The target is a SnoaL-like domain-containing protein from Streptosporangiales.

Target sequence: MKEHMMSREVAKEPRDLSRLFFERVNAGDVGGVVELFEPDAVSRFPDGTLAVGHDQLRAAFEELVASGVEFSAVDDRPSLVNGDLAMTSRHLPIGDVPVEVARRQADGSWRWVLDWANVLTS

Starting antibody Fv, with each chain numbered sequentially: VH: EVQLVESGGGLVKPGGSLRLSCAASGFTFSMQRMSWVRQTPEKRLEWVATITADGKPEYFPDSVQGRFTISRDNAKNSLYLQMNSLRAEDTAVYYCARIFLWSSILIIRSWGQGTTVTVSS VL: DIVMTQTPLSLSVTPGQPASISCKSSQSLVQSNGVTNLNWYLQKPGQSPQLLIYLVSKRLSGVPDRFSGSGSGTDFTLKISRVEAEDVGVYYCLQMTLDSMTFGGGTKVEIK

The two are predicted to dock like this:
Amino acid sequence: MKEHMMSREVAKEPRDLSRLFFERVNAGDVGGVVELFEPDAVSRFPDGTLAVGHDQLRAAFEELVASGVEFSAVDDRPSLVNGDLAMTSRHLPIGDVPVEVARRQADGSWRWVLDWANVLTS
Amino acid sequence: EVQLVESGGGLVKPGGSLRLSCAASGFTFSMQRMSWVRQTPEKRLEWVATITADGKPEYFPDSVQGRFTISRDNAKNSLYLQMNSLRAEDTAVYYCARIFLWSSILIIRSWGQGTTVTVSS
Amino acid sequence: DIVMTQTPLSLSVTPGQPASISCKSSQSLVQSNGVTNLNWYLQKPGQSPQLLIYLVSKRLSGVPDRFSGSGSGTDFTLKISRVEAEDVGVYYCLQMTLDSMTFGGGTKVEIK
Repeated sequence: MKEHMMSREVAKEPRDLSRLFFERVNAGDVGGVVELFEPDAVSRFPDGTLAVGHDQLRAAFEELVASGVEFSAVDDRPSLVNGDLAMTSRHLPIGDVPVEVARRQADGSWRWVLDWANVLTS
Repeated sequence: EVQLVESGGGLVKPGGSLRLSCAASGFTFSMQRMSWVRQTPEKRLEWVATITADGKPEYFPDSVQGRFTISRDNAKNSLYLQMNSLRAEDTAVYYCARIFLWSSILIIRSWGQGTTVTVSS
Repeated sequence: DIVMTQTPLSLSVTPGQPASISCKSSQSLVQSNGVTNLNWYLQKPGQSPQLLIYLVSKRLSGVPDRFSGSGSGTDFTLKISRVEAEDVGVYYCLQMTLDSMTFGGGTKVEIK
């Protein structure tokens, strides 16, 4: 019974992913941020650098949390959903437009599999 | 616990060469954009060079173009600056700098202690 | 090439009094996405520079709230509401993009 008190909220809808991301970044919960991604997920940073898989994503998010930089949560645009795949996106206050692909997991939760951090950069 | 430790500075005559090194620890070096920044005796700060995480050199200012080369060895967590055809105006403290880039936010987040280069007859 | 001009070149301040440092760029620093990467650094005696303010006005975590940044376009200001002995050193503004990085000439702050 005590084990159930330690579980993290899962993303029940695709739009929950960004809310949980910003909440966990602001709380310093790097492990919780990494759990929003599939183990083999790929992120492309604004400088073209790729982070492939949880180990590289963890390193990037450790630096993000340690930076002392604050990020504001924003509402997602309506997700595009087709079966077990969804596209998520939002306008960040600093002008960036991230676009991600999420996949439904066996437990019904959602995780990101692809992340293009700002589609407005060439 | 981020540490950036520069070495390789010293006294060199005009026209000479030096190779600076920076040993990095406390972060995932292979994922970070890195720079060299120098401080002249007059306390002016000047950008010298930047290199991407995967080792692509970026813009050099005109003052060092063609004379300086930036490189890195991600397996050794090391950043390098090869300085050739040194001039008196290259006399400075040279800092290794870690560049934080996230979204559109761009800052120099970490600086080393610096290594002194003196170019003098 | 962007030129960053800081004034004054030096300040001598009575402890507890305010200080203000100006930084002007030769062209607008507003990028196409609306972002302005204008940062402020302090170099204390015998130390390497340290970041105080990023994105014109945001304090880095742990920086005292007596430091504030403001400005837009080409004109930027760092204010210290009450100067303390630990605030002595040289202050630099920095404009930054992926392929350009220009420091102001520095402002030395001393206690008189």

All structures and binding changes described here come from computational prediction rather than experiment.

## Heavy 30 and 31

What does heavy Ser30→Trp + heavy Met31→Leu do? Predicted affinity is higher. Ser30 has no steady contact, whereas tryptophan reaches the target's Gln56. Leu31 keeps methionine's contact with target Phe45 and trades Ala51 and Gln56 for Ala59 and Ala60, a nonpolar patch suited to leucine. Heavy Thr28 also gains a backbone hydrogen bond to target Glu63, though heavy Ile105 loses its packing. Both replacements carry forward, and this design becomes the parent.

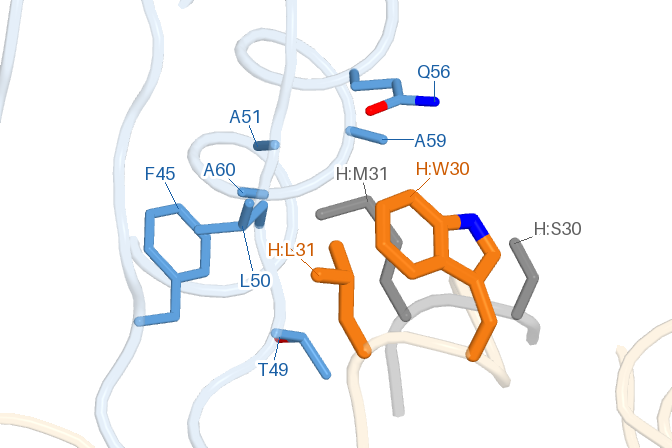
Heavy Ser30→Trp + Met31→Leu near target Phe45, Gln56, Ala59 and Ala60, with old side chains gray, new ones orange and target residues blue. Here and below, any dashes link polar atoms that lie close in one sampled model; some don't hold up in repeat predictions, and the text doesn't count them.

## Heavy 102 and 103

How does heavy Trp102→Phe + heavy Ser103→Glu fare? Predicted affinity is about the same, so the parent stays. The smaller ring still meets the target's Leu64 and Phe71 but gives up Phe45 and Phe61. Glu103 lies against target Leu92 and Ile94, which serine only grazes, but brings its negative charge near Asp96. Gains and losses may cancel.

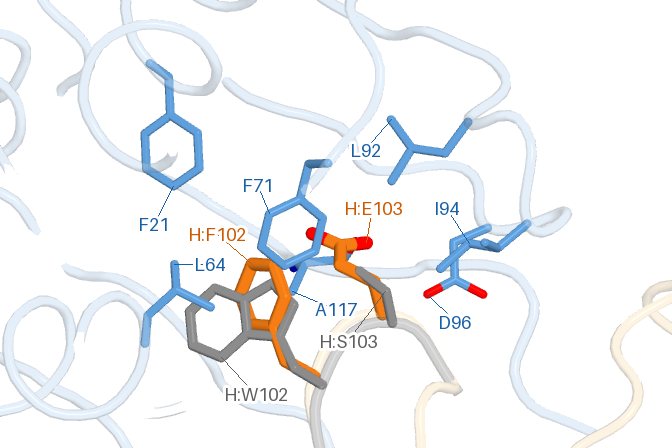
Heavy Trp102→Phe + Ser103→Glu with target Leu64, Phe71, Leu92, Ile94 and Asp96.

## Methionine at heavy 30

What happens with heavy Trp30→Met? The design is predicted to bind worse. Methionine only brushes the target's Gln56, and heavy Thr28 loses its backbone hydrogen bond to target Glu63. Heavy Leu31 picks up Gln56, but a flexible chain seems a poor substitute for the broad ring. Tryptophan stays.

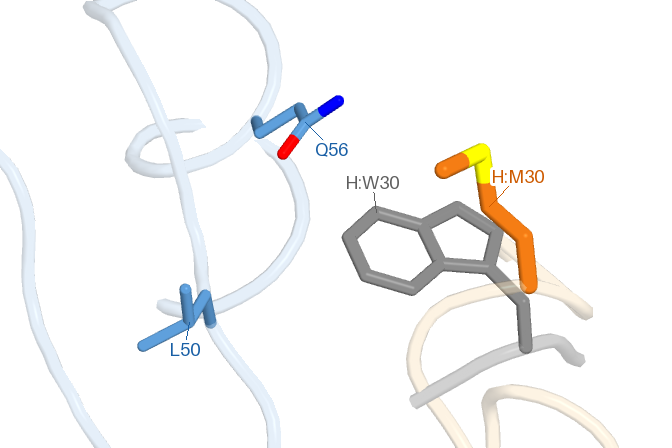
Heavy Trp30→Met beside target Leu50 and Gln56.

## Heavy 103

What does heavy Ser103→Glu do alone? The modelled interaction is essentially unchanged. The longer side chain packs against the target's Leu92, Ile94 and Asp96, but repulsion from Asp96 plausibly offsets the added contact. The parent keeps serine.

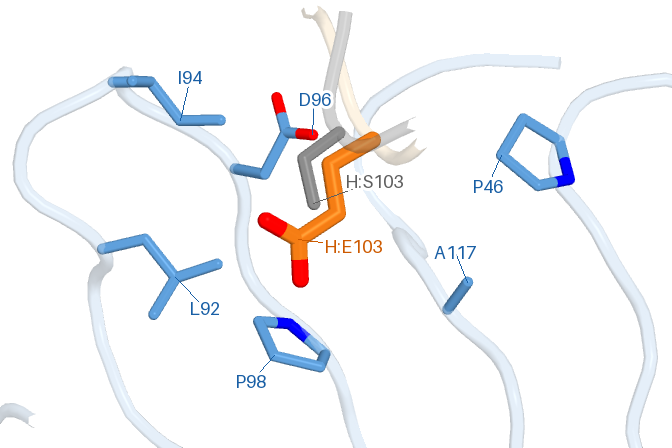
Heavy Ser103→Glu among target Leu92, Ile94 and Asp96.

## Heavy 109 and light 60

And heavy Arg109→Asp + light Leu60→Ser? Predicted affinity is far lower. Arg109 rests on the target's Ser67 and hydrogen-bonds to its backbone, while Leu60 covers target Gly68. Neither shorter residue holds a contact, and light Ser61 also loses its packing and backbone hydrogen bond with Gly68. The grip on this helix end appears important, though the two replacements cannot be judged separately. Both are dropped.

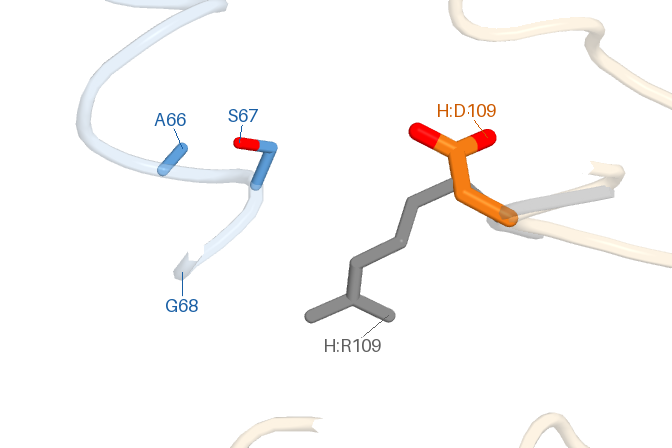
Heavy Arg109→Asp near target Ala66, Ser67 and Gly68.

## Heavy 101 and light 54

What comes of heavy Leu101→Arg + light Tyr54→Met? The design is predicted to bind about as well as the parent, which stays. Position 101 moves from the target's Pro46 to Asp47, but the arginine forms no salt bridge, and heavy Arg33 loses its own with Asp47. Met54 touches target Ser67 and Gly68, replacing tyrosine's packing on Val69 and hydrogen bond to the Glu70 backbone. New hydrogen bonds from heavy Arg109 and light Asn33 to the target's backbone may compensate.

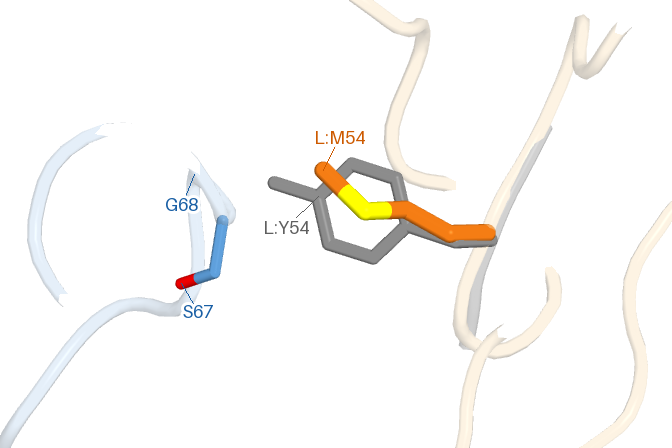
Light Tyr54→Met near target Ser67 and Gly68, with the old binder laid onto the new pose.

## Heavy 32, heavy 103 and light 33

How about heavy Gln32→Phe + heavy Ser103→Glu + light Asn33→Val? The modelled interaction gets stronger. Phe32 lays its ring against the target's Glu63, which glutamine hardly reaches in the parent. Glu103 now sits against target Phe22, Phe71 and Leu92, without the close approach to Asp96. Val33 has no steady contact, and asparagine had little. Heavy Trp30 also gains target Thr49 and Leu50, and heavy Thr28 adds a hydrogen bond to Glu63.

Glu103 alone was neutral, so the gain probably involves its companions or the way they fit together. All three enter the new parent.

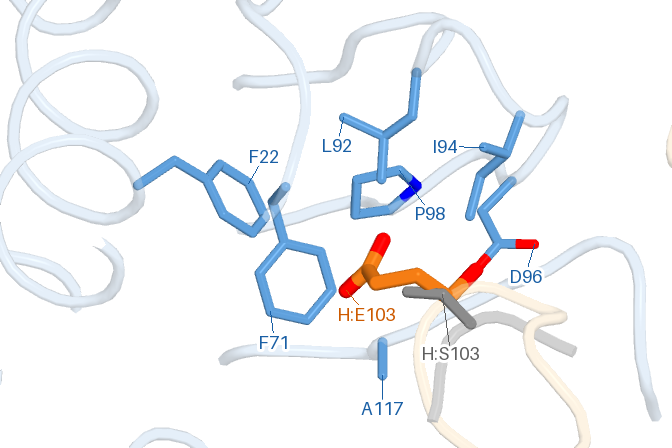
Heavy Ser103→Glu with target Phe22, Phe71, Leu92 and Asp96.

## Tyrosines at heavy 27 and 32

What follows from heavy Phe27→Tyr + heavy Phe32→Tyr? Predicted affinity holds about level. Both tyrosines pack on the target's Glu63, and the Tyr32 hydroxyl donates a hydrogen bond to it. But heavy Arg98 loses its salt bridge to that glutamate, and heavy Thr28 and Leu31 stop packing on it. Glu63 seems simply to exchange partners, and the parent is retained.

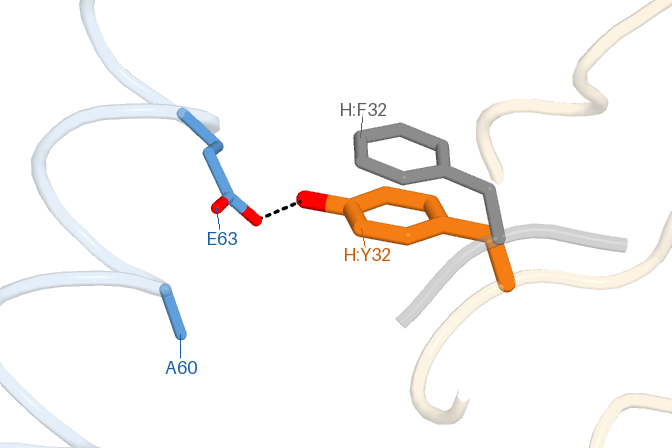
Heavy Phe32→Tyr beside target Ala60 and Glu63.

## Heavy 27, 32 and 53

What about heavy Phe27→Tyr + heavy Phe32→Ser + heavy Ala53→Gly? The design is predicted to bind much more weakly. Tyr27 again reaches the target's Glu63, but Ser32 scarcely does, and heavy Thr28 and Leu31 lose contacts there. Gly53 gives up alanine's packing and backbone hydrogen bond with target Asp47. Since Tyr27 was tolerated alongside Tyr32, the two smaller residues are the likelier cause. None is kept.

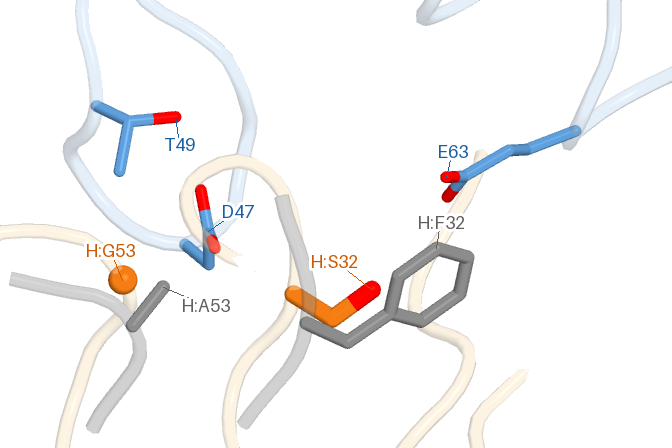
Heavy Ala53→Gly + Phe32→Ser with target Asp47, Thr49 and Glu63.

## Heavy 30 and 109

Where does heavy Trp30→Ser + heavy Arg109→Gln lead? To a much weaker modelled interaction. Tryptophan spans the target's Thr49, Leu50 and Ala51, while serine just grazes Thr49. Gln109 still touches target Ser67 but lacks arginine's hydrogen bond to the backbone. Either loss could contribute, and the parent stands.

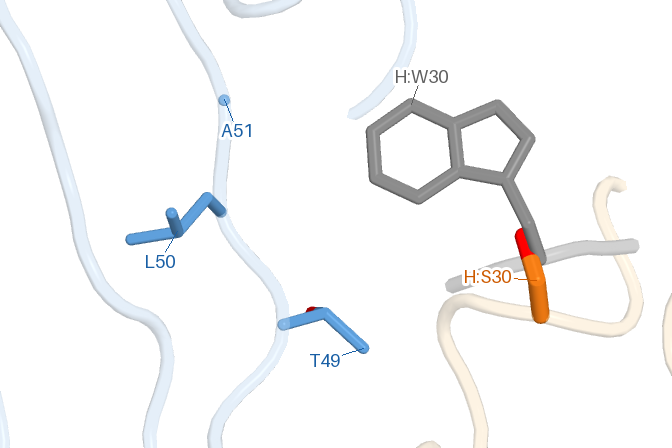
Heavy Trp30→Ser against target Thr49, Leu50 and Ala51.

## Heavy 30 revisited

How does heavy Trp30→Met behave in the current parent? Predicted affinity is far lower. Methionine leaves the target's Thr49–Ala51 strand and makes only faint contact with Gln56. Heavy Thr28 loses both hydrogen bonds and its packing with target Glu63. This single replacement suggests that tryptophan both covers the strand and steadies its own loop, so it stays.

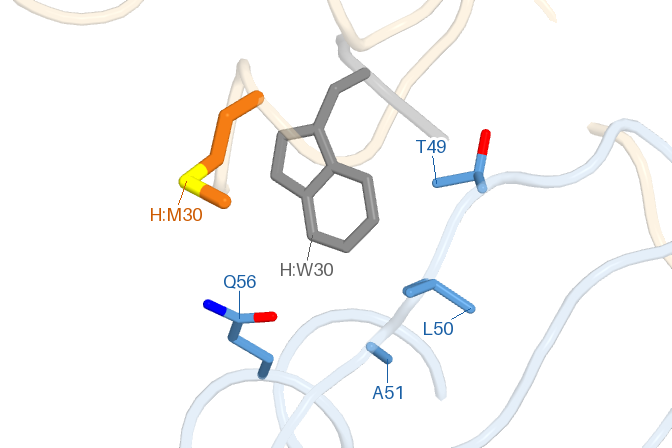
Heavy Trp30→Met near target Thr49, Leu50, Ala51 and Gln56.

## Heavy 100, 101 and 103

What is the effect of heavy Phe100→Tyr + heavy Leu101→Val + heavy Glu103→Leu? The design is predicted to bind far worse and is set aside. Tyr100 keeps the target's Leu64 and Ser67 but loses Val69 and Phe71, perhaps because a hydroxyl fits that greasy patch poorly. The shorter Val101 slips off target Pro46. Leu103 loses target Phe22 but adds Ile94, Asp96 and Ala117. Heavy Trp30 and Leu31 also shed some packing, so the cost cannot be pinned on one position.

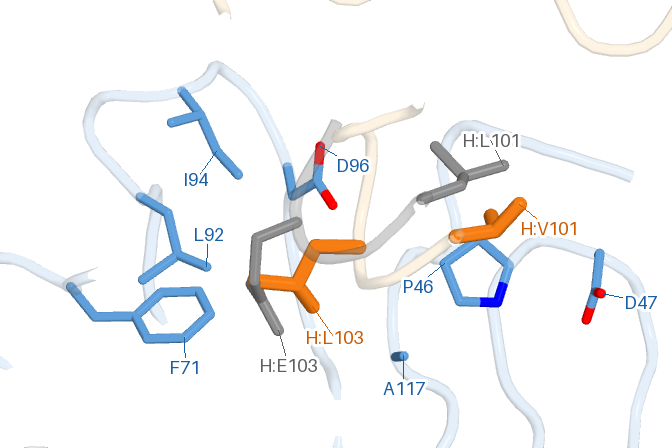
Heavy Glu103→Leu + Leu101→Val with target Pro46, Phe71, Leu92, Ile94 and Asp96.

## Tyrosine at heavy 101

What does heavy Leu101→Tyr bring? The design is predicted to bind more tightly. Tyrosine keeps leucine's contact with the target's Pro46, extends onto Asp47 and hydrogen-bonds to Asp96. A ring tipped with a hydroxyl seems well matched to a proline with acidic groups nearby. As the only replacement, it earns the credit and joins the parent.

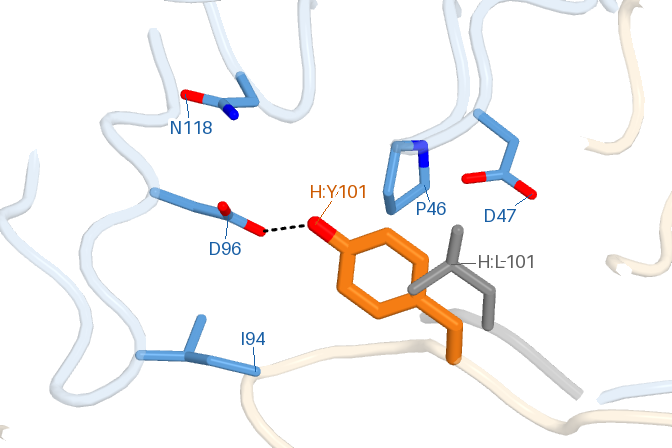
Heavy Leu101→Tyr with target Pro46, Asp47 and Asp96.

## Alanines at heavy 100, heavy 109 and light 35

How does heavy Phe100→Ala + heavy Arg109→Ala + light Val35→Ala turn out? The modelled interaction gets weaker. Ala100 abandons the target's Leu64, Ser67, Val69 and Phe71, and Ala109 loses the hold on Ser67. Light Ala35 keeps target Pro93, adding a backbone hydrogen bond to it and packing on Ile94, but this apparently cannot repay the loss of two large side chains. The parent stays.

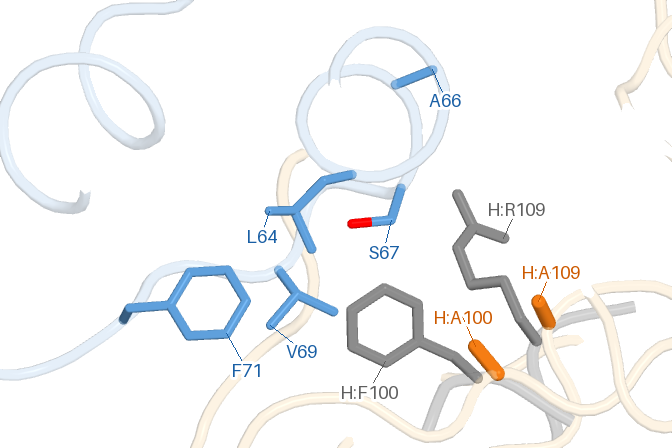
Heavy Phe100→Ala + Arg109→Ala facing target Leu64, Ser67, Val69 and Phe71.

## What the predictions favor

The best design combines heavy Ser30→Trp + Met31→Leu + Gln32→Phe + Leu101→Tyr + Ser103→Glu with light Asn33→Val. It is predicted to bind far better than the start, with a confidently modelled interface.

Its sequence: VH: EVQLVESGGGLVKPGGSLRLSCAASGFTFWLFRMSWVRQTPEKRLEWVATITADGKPEYFPDSVQGRFTISRDNAKNSLYLQMNSLRAEDTAVYYCARIFYWESILIIRSWGQGTTVTVSS VL: DIVMTQTPLSLSVTPGQPASISCKSSQSLVQSVGVTNLNWYLQKPGQSPQLLIYLVSKRLSGVPDRFSGSGSGTDFTLKISRVEAEDVGVYYCLQMTLDSMTFGGGTKVEIK

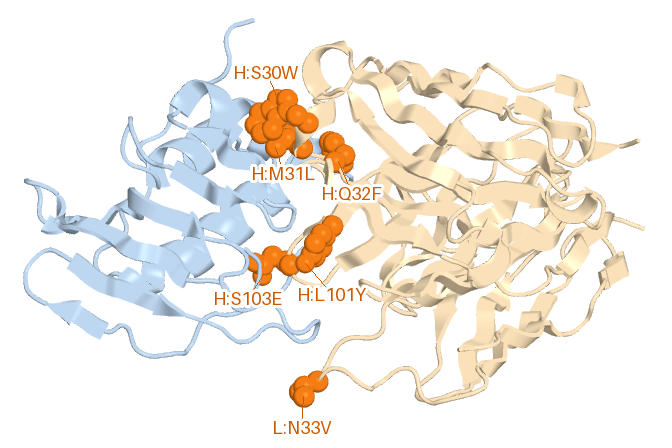
The whole final complex, with the target pale blue, the binder pale orange and side chains that differ from the start as orange spheres.

The predictions most clearly favor tryptophan at heavy 30, across the target's Thr49–Ala51 strand, and tyrosine at heavy 101, linking target Pro46, Asp47 and Asp96. Each is supported by a single replacement.

The remaining preferences rest on grouped replacements and modelled contacts. The target's nonpolar surface of Phe45, Leu64, Val69 and Phe71 suits heavy Leu31, Phe100 and Trp102, although phenylalanine at 102 appears tolerable. Target Glu63 takes an aromatic ring at heavy 32, hydrogen bonds from heavy Thr28 and a salt bridge from heavy Arg98. Target Asp47 pairs with heavy Arg33 and Ala53, while target Ser67 and Gly68 are held by heavy Arg109 and light Leu60 and Ser61. Heavy Glu103 forms a salt bridge with target Arg90 in the best design, but brings no predicted gain in the designs where it lies near Asp96.

Above all, the predictions argue against shrinking the side chains that span these patches. Every design that replaces heavy Trp30, Phe100 or Arg109 is predicted to bind worse, and a new hydrogen bond offers little when it comes at the price of existing contacts.